Interviewer: The target is a nuclear transport factor 2 family protein from Fodinicola feengrottensis: MTDTTVITRMLFAIDALDWATVRKCLADQVELDYTSLFGGEPQTIAADTLLEQWSGLLPGFDATQHLTGPVVETADDRIETHVRAVHVLGDEVWGVHGHYVADLRDDRICALTLRLFYQDGNRDLPAAALERAKNLATTLNQPKRRRACLLIPGG

The starting design is an 86-residue minibinder: NGKREEALKIMKELFKEAKELKKEFKKTPSDPVDQFEFRILYNALIHSIKRFLKGDVDDDKPESKLKSVERLLKLIKELLDEVKKQ

A model of the two together, with the target as the first chain:
């Protein structure tokens, strides 16, 4: 039986900045396609690298909230849902409205596609959040979150 | 009017600079975290420049818009410099 809750559990964890729980929702390698939002190319990315990307950005917001519709299994090991994501920084917001498609392996997300419908609010907020997240890391006297290779078990 | 025309001239120059920085970044080896950060900054930069050039912003304060774009360019240059040190 396909675990249709894995994506909503991951999104709750993301909004809580609970990276340990997010990691448990992901396969070791993820086929990531966020090109509709960020441009570029689809990627095969290690889950720990993806967490490094997300943890280098999302703490720069005051809050995030990813709301979904019902999660539907549309094929074997494939789930889909609508998403509305709000990102808050000060008195400003940035909204991302779209559709997630996720493929699962062993009840973990091994492919994740965002199909953007539209954005609203202040489109500069991601850049501001990125800078704020870097400043938070520096203020806490932490190394830049370029890689977590020293914390990743060998092979 | 004169402030607006000067800001448009400068913004067009900044747009050319932004495109050259993208070309240089693509030629420079970088890891996925650096690529993600570049994409975030570049998307904000290009959106801000294009919106100003189309006239979609309040032209009463073009200096403020120029400063915002120049700050994003500076962040991209700093990222590129850091990536080149690897």
């Amino acid at each position: 039986m396909t675990d249709t809750t894995v994506i909503t559990r991951m999104l709750f964890a993301i909004d809580a900045l609970d990276w340990a729980t997010v990691r448990k929702c992901l396969a070791d390698q993820v086929e990531l396609d966020y090109t509709s939002l960020f441009g570029g190319e689809p990627q095969t990315i290690a889950a720990d690298t993806l967490l490094e990307q997300w943890s280098g950005l999302l703490p720069g917001f005051d809050a995030t909230q990813h709301l979904t519709g019902p999660v539907v299994e549309t094929a074997d090991d494939r789930i889909e849902t609508h998403v509305r994501a709000v990102h808050v920084l000060g008195d400003e917001v940035w909204g991302v409205h779209g559709h997630y498609v996720a493929d699962l392996r062993d009840d973990r997300i091994c492919a994740l596609t965002l199909r953007l419908f539209y954005q609203d609010g202040n489109r500069d907020l991601p850049a501001a959040a990125l800078e704020r997240a870097k400043n938070l890391a520096t203020t806490l006297n932490q190394p830049k979150r370029r890689r977590a290779c020293l914390l990743i078990p060998g092979g | 009017n004169g402030k607006r025309e000067e800001a448009l001239k400068i913004m067009k120059e900044l747009f050319k600079e932004a495109k050259e920085l993208k070309k240089e970044f693509k030629k420079t080896p970088s890891d996925p975290v650096d690529q993600f950060e570049f994409r975030i900054l570049y998307n904000a930069l290009i959106h801000s420049i294009k919106r100003f050039l189309k006239g979609d912003v309040d032209d009463d304060k073009p200096e403020s818009k120029l400063k915002s774009v120049e700050r994003l360019l500076k962040l991209i240059k700093e990222l590129l410099d850091e990536v080149k040190k690897q």

How does it sit?

Designer: Its second helix lays F36, I40 and L41 across target F38, L57, P126, A127 and L130. Its third helix runs past target E131. Every structure and binding change here is a computational prediction, not an observation. Each trial is compared with the best design so far, the reference.

Interviewer: The first trial is P32->K/R39->N. Binder P32 touches target T49 and Q53, while R39 rests on target F38 and G39, hydrogen-bonding to the F38 backbone. What happens to binding?

Designer: It likely goes up, and this becomes the reference. K32 keeps a backbone bond to target Q53, adds one to the T44 backbone and lies against I45. N39 only grazes the target. Lysine's reach to that strand may help, but the mutations aren't tested separately.

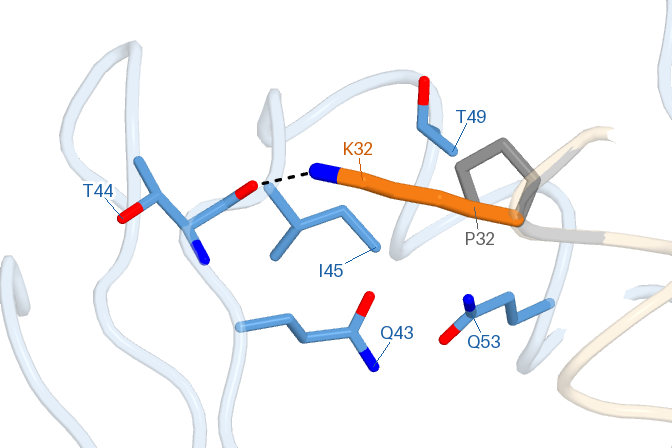
P32->K near target T44, I45 and Q53, with the old side chain gray, the new orange and target residues blue. Here and below, any dashes link polar atoms that lie close in one sampled model; a bond that most other predictions lack is treated as absent in the text.

Interviewer: In D31->S/D34->A/E37->N, the original residues form salt bridges with target R145, R146 and K134, respectively. Does the binder bind better?

Designer: No, the prediction is about the same. Those bridges go, but N37 touches target L130 as E37 does, and binder E82 picks up K134. The original bridges seem dispensable, perhaps because water competes for exposed charges.

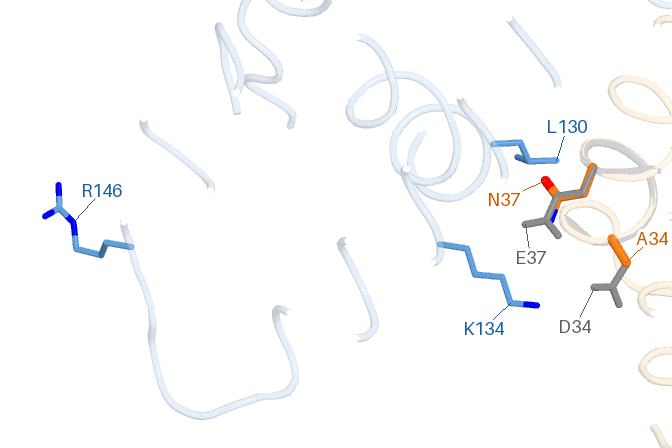
E37->N and D34->A with target L130, K134 and R146.

Interviewer: Take I40->Y/L75->K. Binder I40 nestles among target F38, L57, P126 and L130, and L75 leans on target E131. Does the modelled complex tighten or loosen?

Designer: It loosens greatly, with no reliable placement for the binder. Tyrosine may be too bulky for that hydrophobic site, though the lysine could also be responsible.

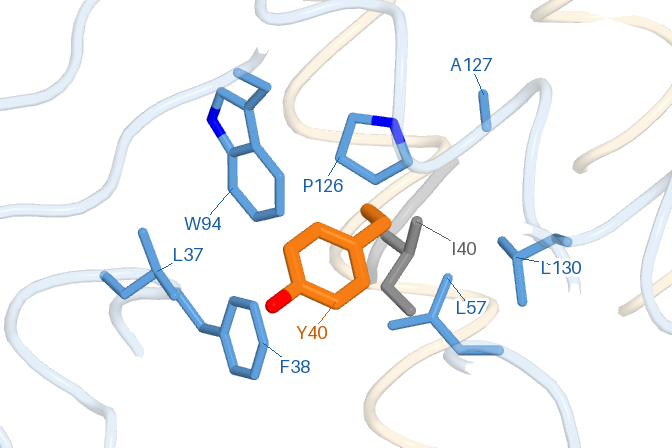
I40->Y among target F38, L57, P126 and L130.

Interviewer: E37->M/L75->R replaces the residues against target L130, K134 and E131. Does it weaken or strengthen binding?

Designer: It weakens predicted binding. M37 still touches target L130. R75 pairs with target E131 but approaches the positive K134, while binder R71 loses its E131 bridge and binder S68 its bond to target D124. The new charge may compete with an existing pair and meet repulsion too.

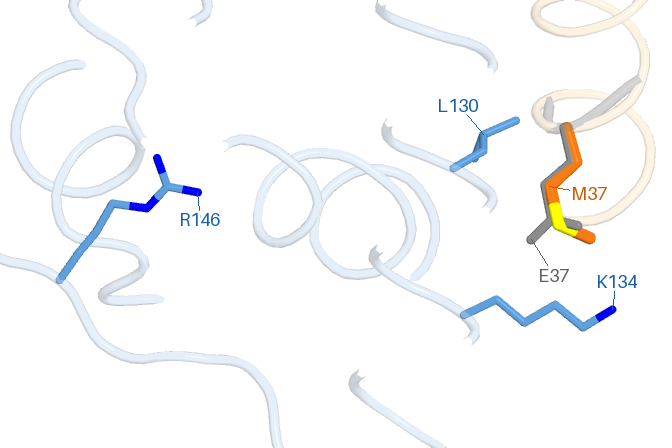
E37->M beside target L130 and K134.

Interviewer: Now D31->Q/F36->N/E37->W. Binder D31 and E37 hold their salt bridges, and F36 lies against target F38, Q53 and L57. Does binding go down?

Designer: Yes, sharply in the model, which settles on no convincing complex. I suspect the loss of the phenyl ring, since small, polar asparagine covers a hydrophobic patch poorly. The bulky tryptophan might contribute too.

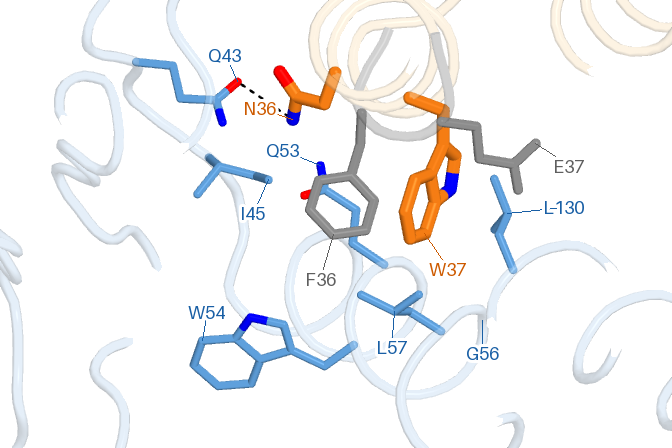
F36->N and E37->W with target Q53, L57 and L130.

Interviewer: In I40->M/R71->K/L79->D, binder I40 fills the hydrophobic site, R71 pairs with target E131, and L79 has no lasting contact. If built, would the variant beat the reference?

Designer: Probably not; it would fall far short. M40 keeps the same neighbours, K71 keeps the bridge and D79 pairs with target K134. Yet the binder shifts, and K32 loses its hold on target T44, I45 and Q53. Plausible local contacts apparently don't make up for the changed fit.

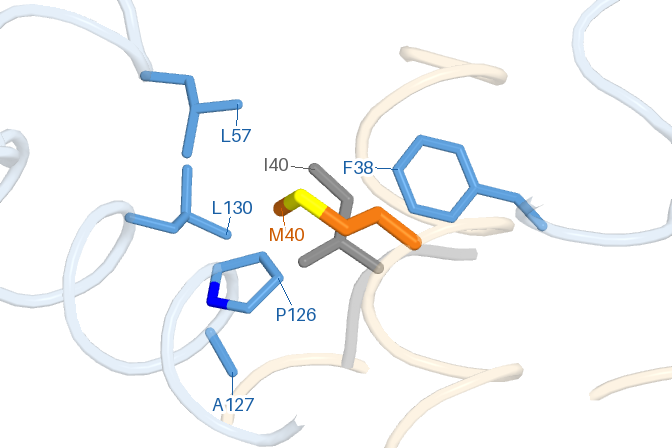
I40->M among target F38, L57, P126 and L130.

Interviewer: What happens with E37->N/H47->Y, where binder E37 meets target L130 and K134, and H47 rests on target R123?

Designer: Binding likely stays put. Y47 also lies against target R123, so either ring seems to serve. Binder E82 takes over K134, although binder F36 and S68 lose contact with target F38 and D124, respectively.

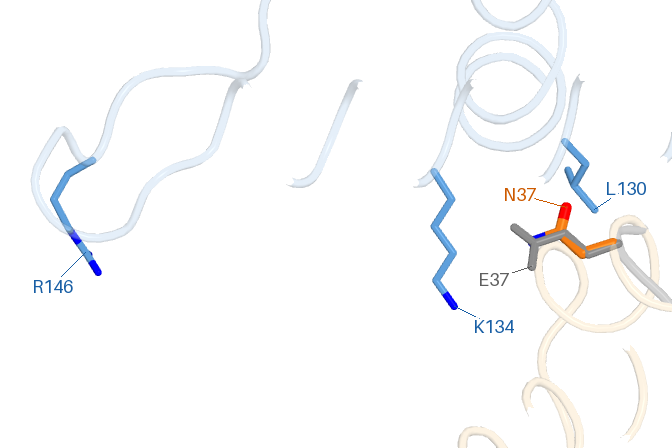
E37->N beside target L130 and K134.

Interviewer: Consider F36->L/L41->I. Binder F36 covers target F38, Q53 and L57, and L41 covers target A127 and L130. Is binding better?

Designer: No, it is predicted to be worse. L36 no longer reaches target L57, and I41 misses A127. Both remain hydrophobic, which suggests that size and shape matter here as well.

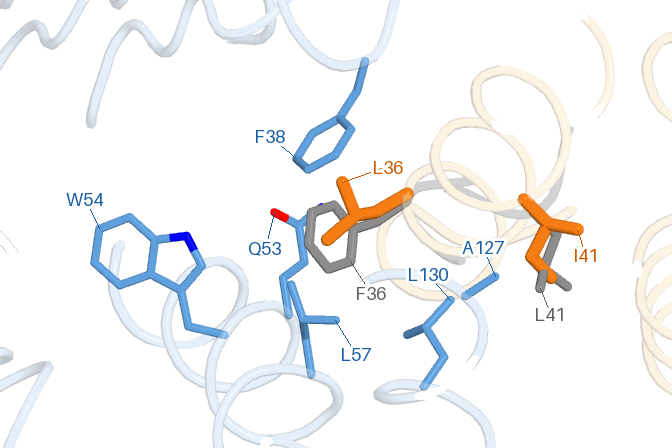
F36->L and L41->I with target F38, L57, A127 and L130.

Interviewer: In A7->K/K26->L/D34->A, the first two sit in the binder's first helix, off the interface, and D34 pairs with target R146. Tighter or looser?

Designer: Neither; the modelled complex holds about as well. None of the new residues engages the target, and the R146 bridge again looks expendable.

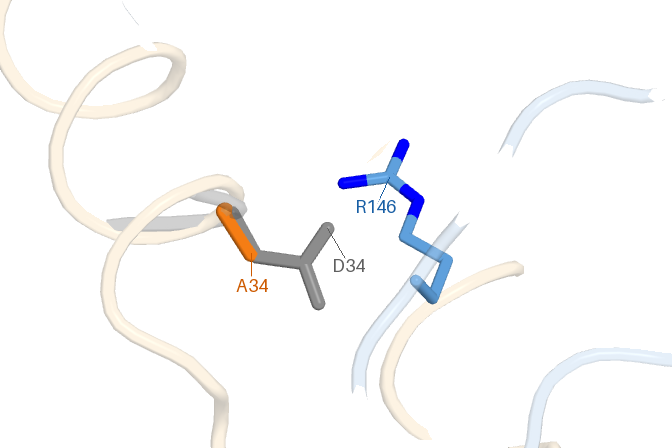
D34->A near target R146.

Interviewer: Then F15->L/D31->S/E37->K. Binder F15 makes no target contact, while D31 and E37 pair with target R145 and K134. Does binding weaken or strengthen?

Designer: Neither; it's steady in the prediction. K37 still touches target L130, and binder E82 pairs with K134. Even charge reversal is tolerated, perhaps because the side chain's carbon stem supplies the packing.

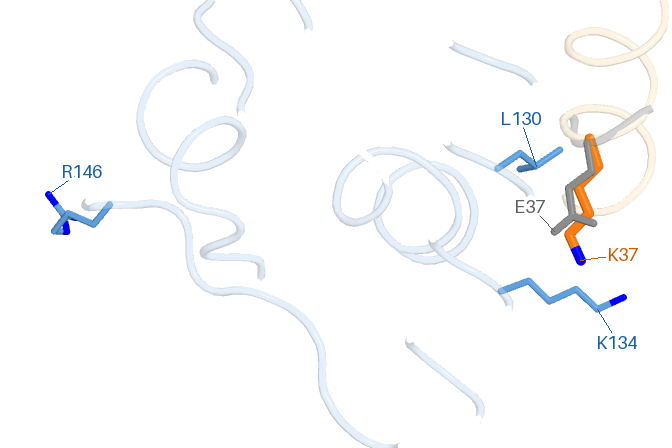
E37->K beside target L130 and K134.

Interviewer: With D34->E/A44->G/L79->F, binder D34 starts paired with target R146, A44 skims target R123, D124 and A127, and L79 is unengaged. Does binding drop?

Designer: No, predicted binding stays level. F79 meets target K134, and binder N39 bonds to the target F38 backbone. But the R146 bridge goes, and binder I40 and S68 lose target L57 and D124. Gains and losses may cancel.

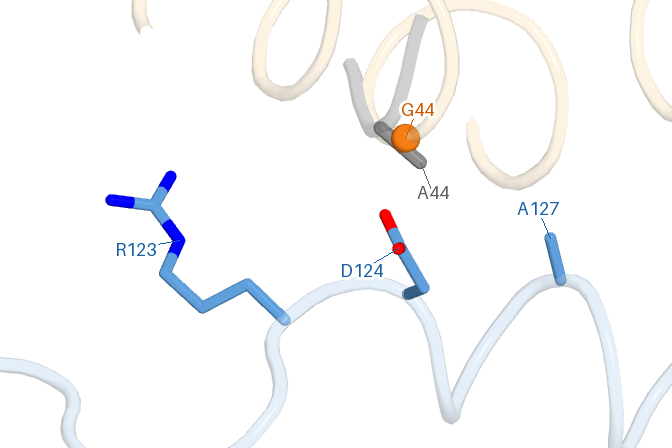
A44->G near target R123, D124 and A127.

Interviewer: E37->N/L75->I changes the residues against target L130, K134 and E131. Would that variant beat the reference?

Designer: Probably not; they'd be even. N37 keeps target L130, and I75 only brushes E131. Close packing at binder position 75 seems optional, so the earlier lysine and arginine may have brought an unwelcome charge.

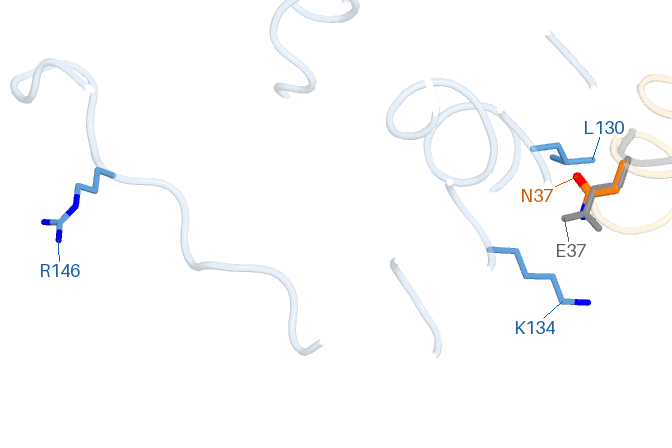
E37->N with target L130 and K134.

Interviewer: Next is K32->H/L41->Y/L79->Y. Binder K32 holds target T44, I45 and Q53, L41 sits on target A127 and L130, and L79 is free. What happens to binding?

Designer: It likely goes down a long way. H32 keeps those contacts and adds target Q43, Y41 extends to E131, and Y79 grazes K134. Binder S68 loses its bond, but that also happens in neutral trials. The contacts don't explain this result.

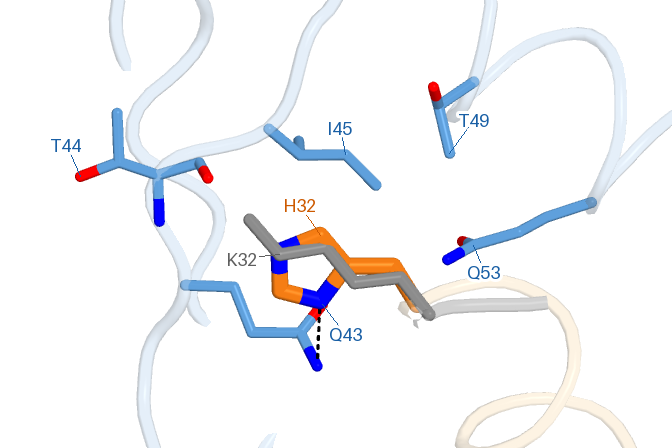
K32->H near target Q43, T44, I45 and Q53.

Interviewer: In E37->P/I40->V, binder E37 meets target L130 and K134, and I40 occupies the hydrophobic site. Does it bind better?

Designer: No, far worse by prediction, with no dependable binding position. Proline may disrupt the interface helix, and valine may underfill the site. Either could be enough.

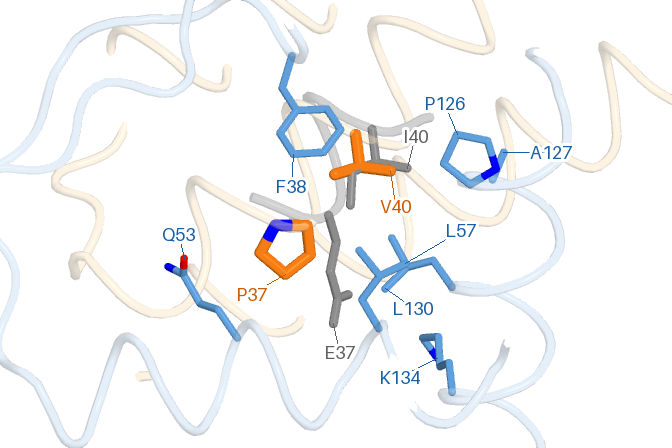
I40->V and E37->P with target F38, L57, L130 and K134.

Interviewer: For L41->W/R71->T/E82->D, binder L41 rests on target A127 and L130, R71 pairs with target E131, and E82 brushes target K134 and R146. Does the complex tighten or loosen?

Designer: It loosens drastically in the model, and the binder's placement becomes uncertain. Tryptophan may crowd the target helix, and threonine cannot form a salt bridge, but I can't apportion the damage.

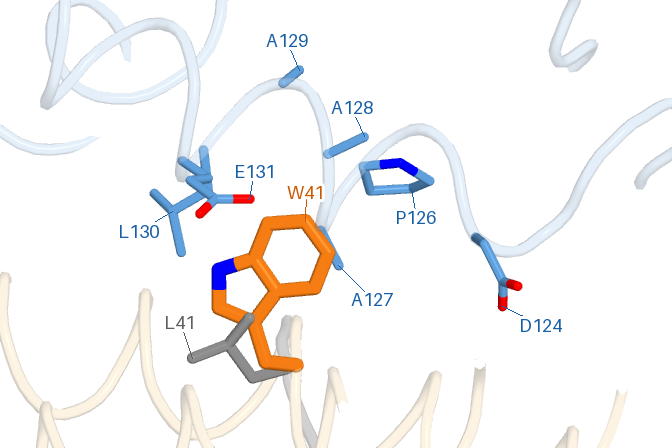
L41->W near target A127, L130 and E131, with the variant laid onto the earlier design's pose.

Interviewer: Take E37->N/N43->S/S48->D. Binder E37 meets target L130 and K134, N43 skims target L37, F38 and R123, and S48 hydrogen-bonds to target D124. Weaker or stronger?

Designer: Predicted binding strengthens, making this the reference. N37 keeps target L130, S43 grazes F38, and D48 sits near the like-charged D124, which should be unfavourable. Elsewhere, binder Q35 and H47 gain hydrogen bonds to target Q43 and R123, and binder E82 pairs with K134. Those indirect gains may explain it, though no single mutation earns the credit.

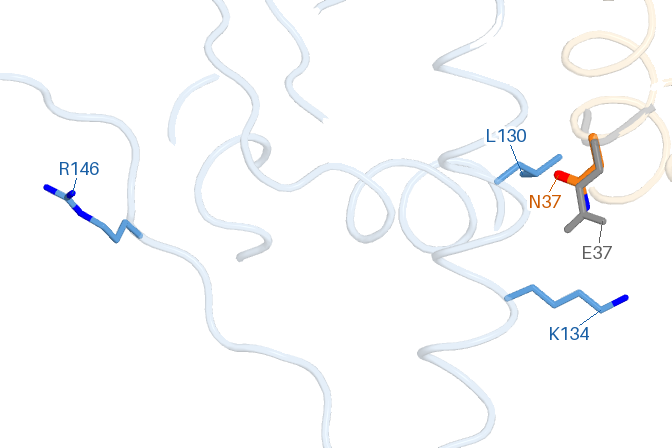
E37->N near target L130 and K134.

Interviewer: In S43->A/D48->G/L72->W, binder S43 grazes target F38, D48 neighbours target D124, and L72 brushes target D124 and A127. Does binding go down?

Designer: No, it stays level in the model. The like-charge pairing disappears, W72 bonds to target D124 and covers A127 and A128, and binder K65 pairs with D124. Binder Q35 loses its bond, and the added contacts bring no clear benefit.

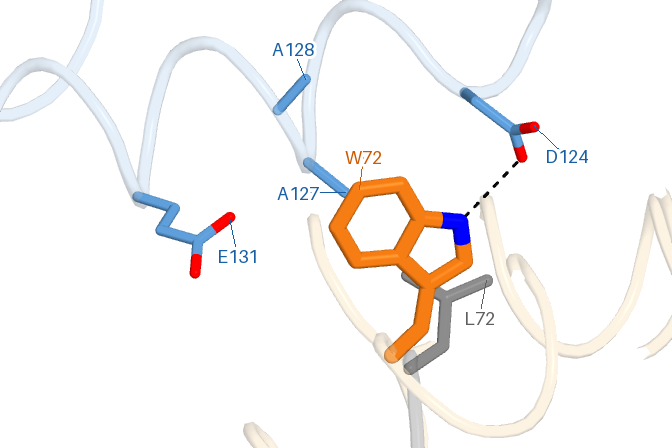
L72->W near target D124, A127 and A128.

Interviewer: Which design comes out best?

Designer: The one carrying P32->K/E37->N/R39->N/N43->S/S48->D, predicted to bind better than the start through a confidently modelled interface: NGKREEALKIMKELFKEAKELKKEFKKTPSDKVDQFNFNILYSALIHDIKRFLKGDVDDDKPESKLKSVERLLKLIKELLDEVKKQ

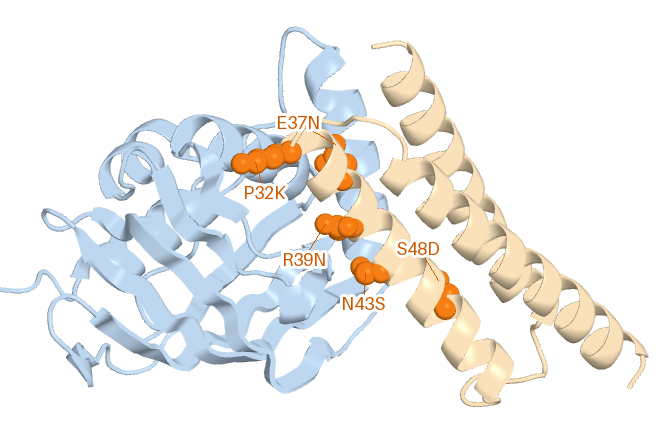
The whole final complex, with the target pale blue, the binder pale orange and side chains that differ from the start as orange spheres.

Interviewer: What does this target want from a binder?

Designer: The predictions favour a closely fitted hydrophobic centre on the second helix: aromatic F36 against target F38 and L57, branched I40 among target F38, L57, P126 and L130, and L41 on target A127 and L130. Every variant altering one of these fares worse, though always alongside other mutations.

Around that centre, they favour binder K32 reaching the target's T44 backbone, a ring at binder position 47 against target R123, and binder R71 paired with target E131. Binder positions 31, 34 and 37 don't appear to need their salt bridges, and small polar residues suit 37, 39 and 43. They argue against resizing the central side chains, putting proline in the middle of the interface helix, or placing a positive charge at binder position 75, near target K134.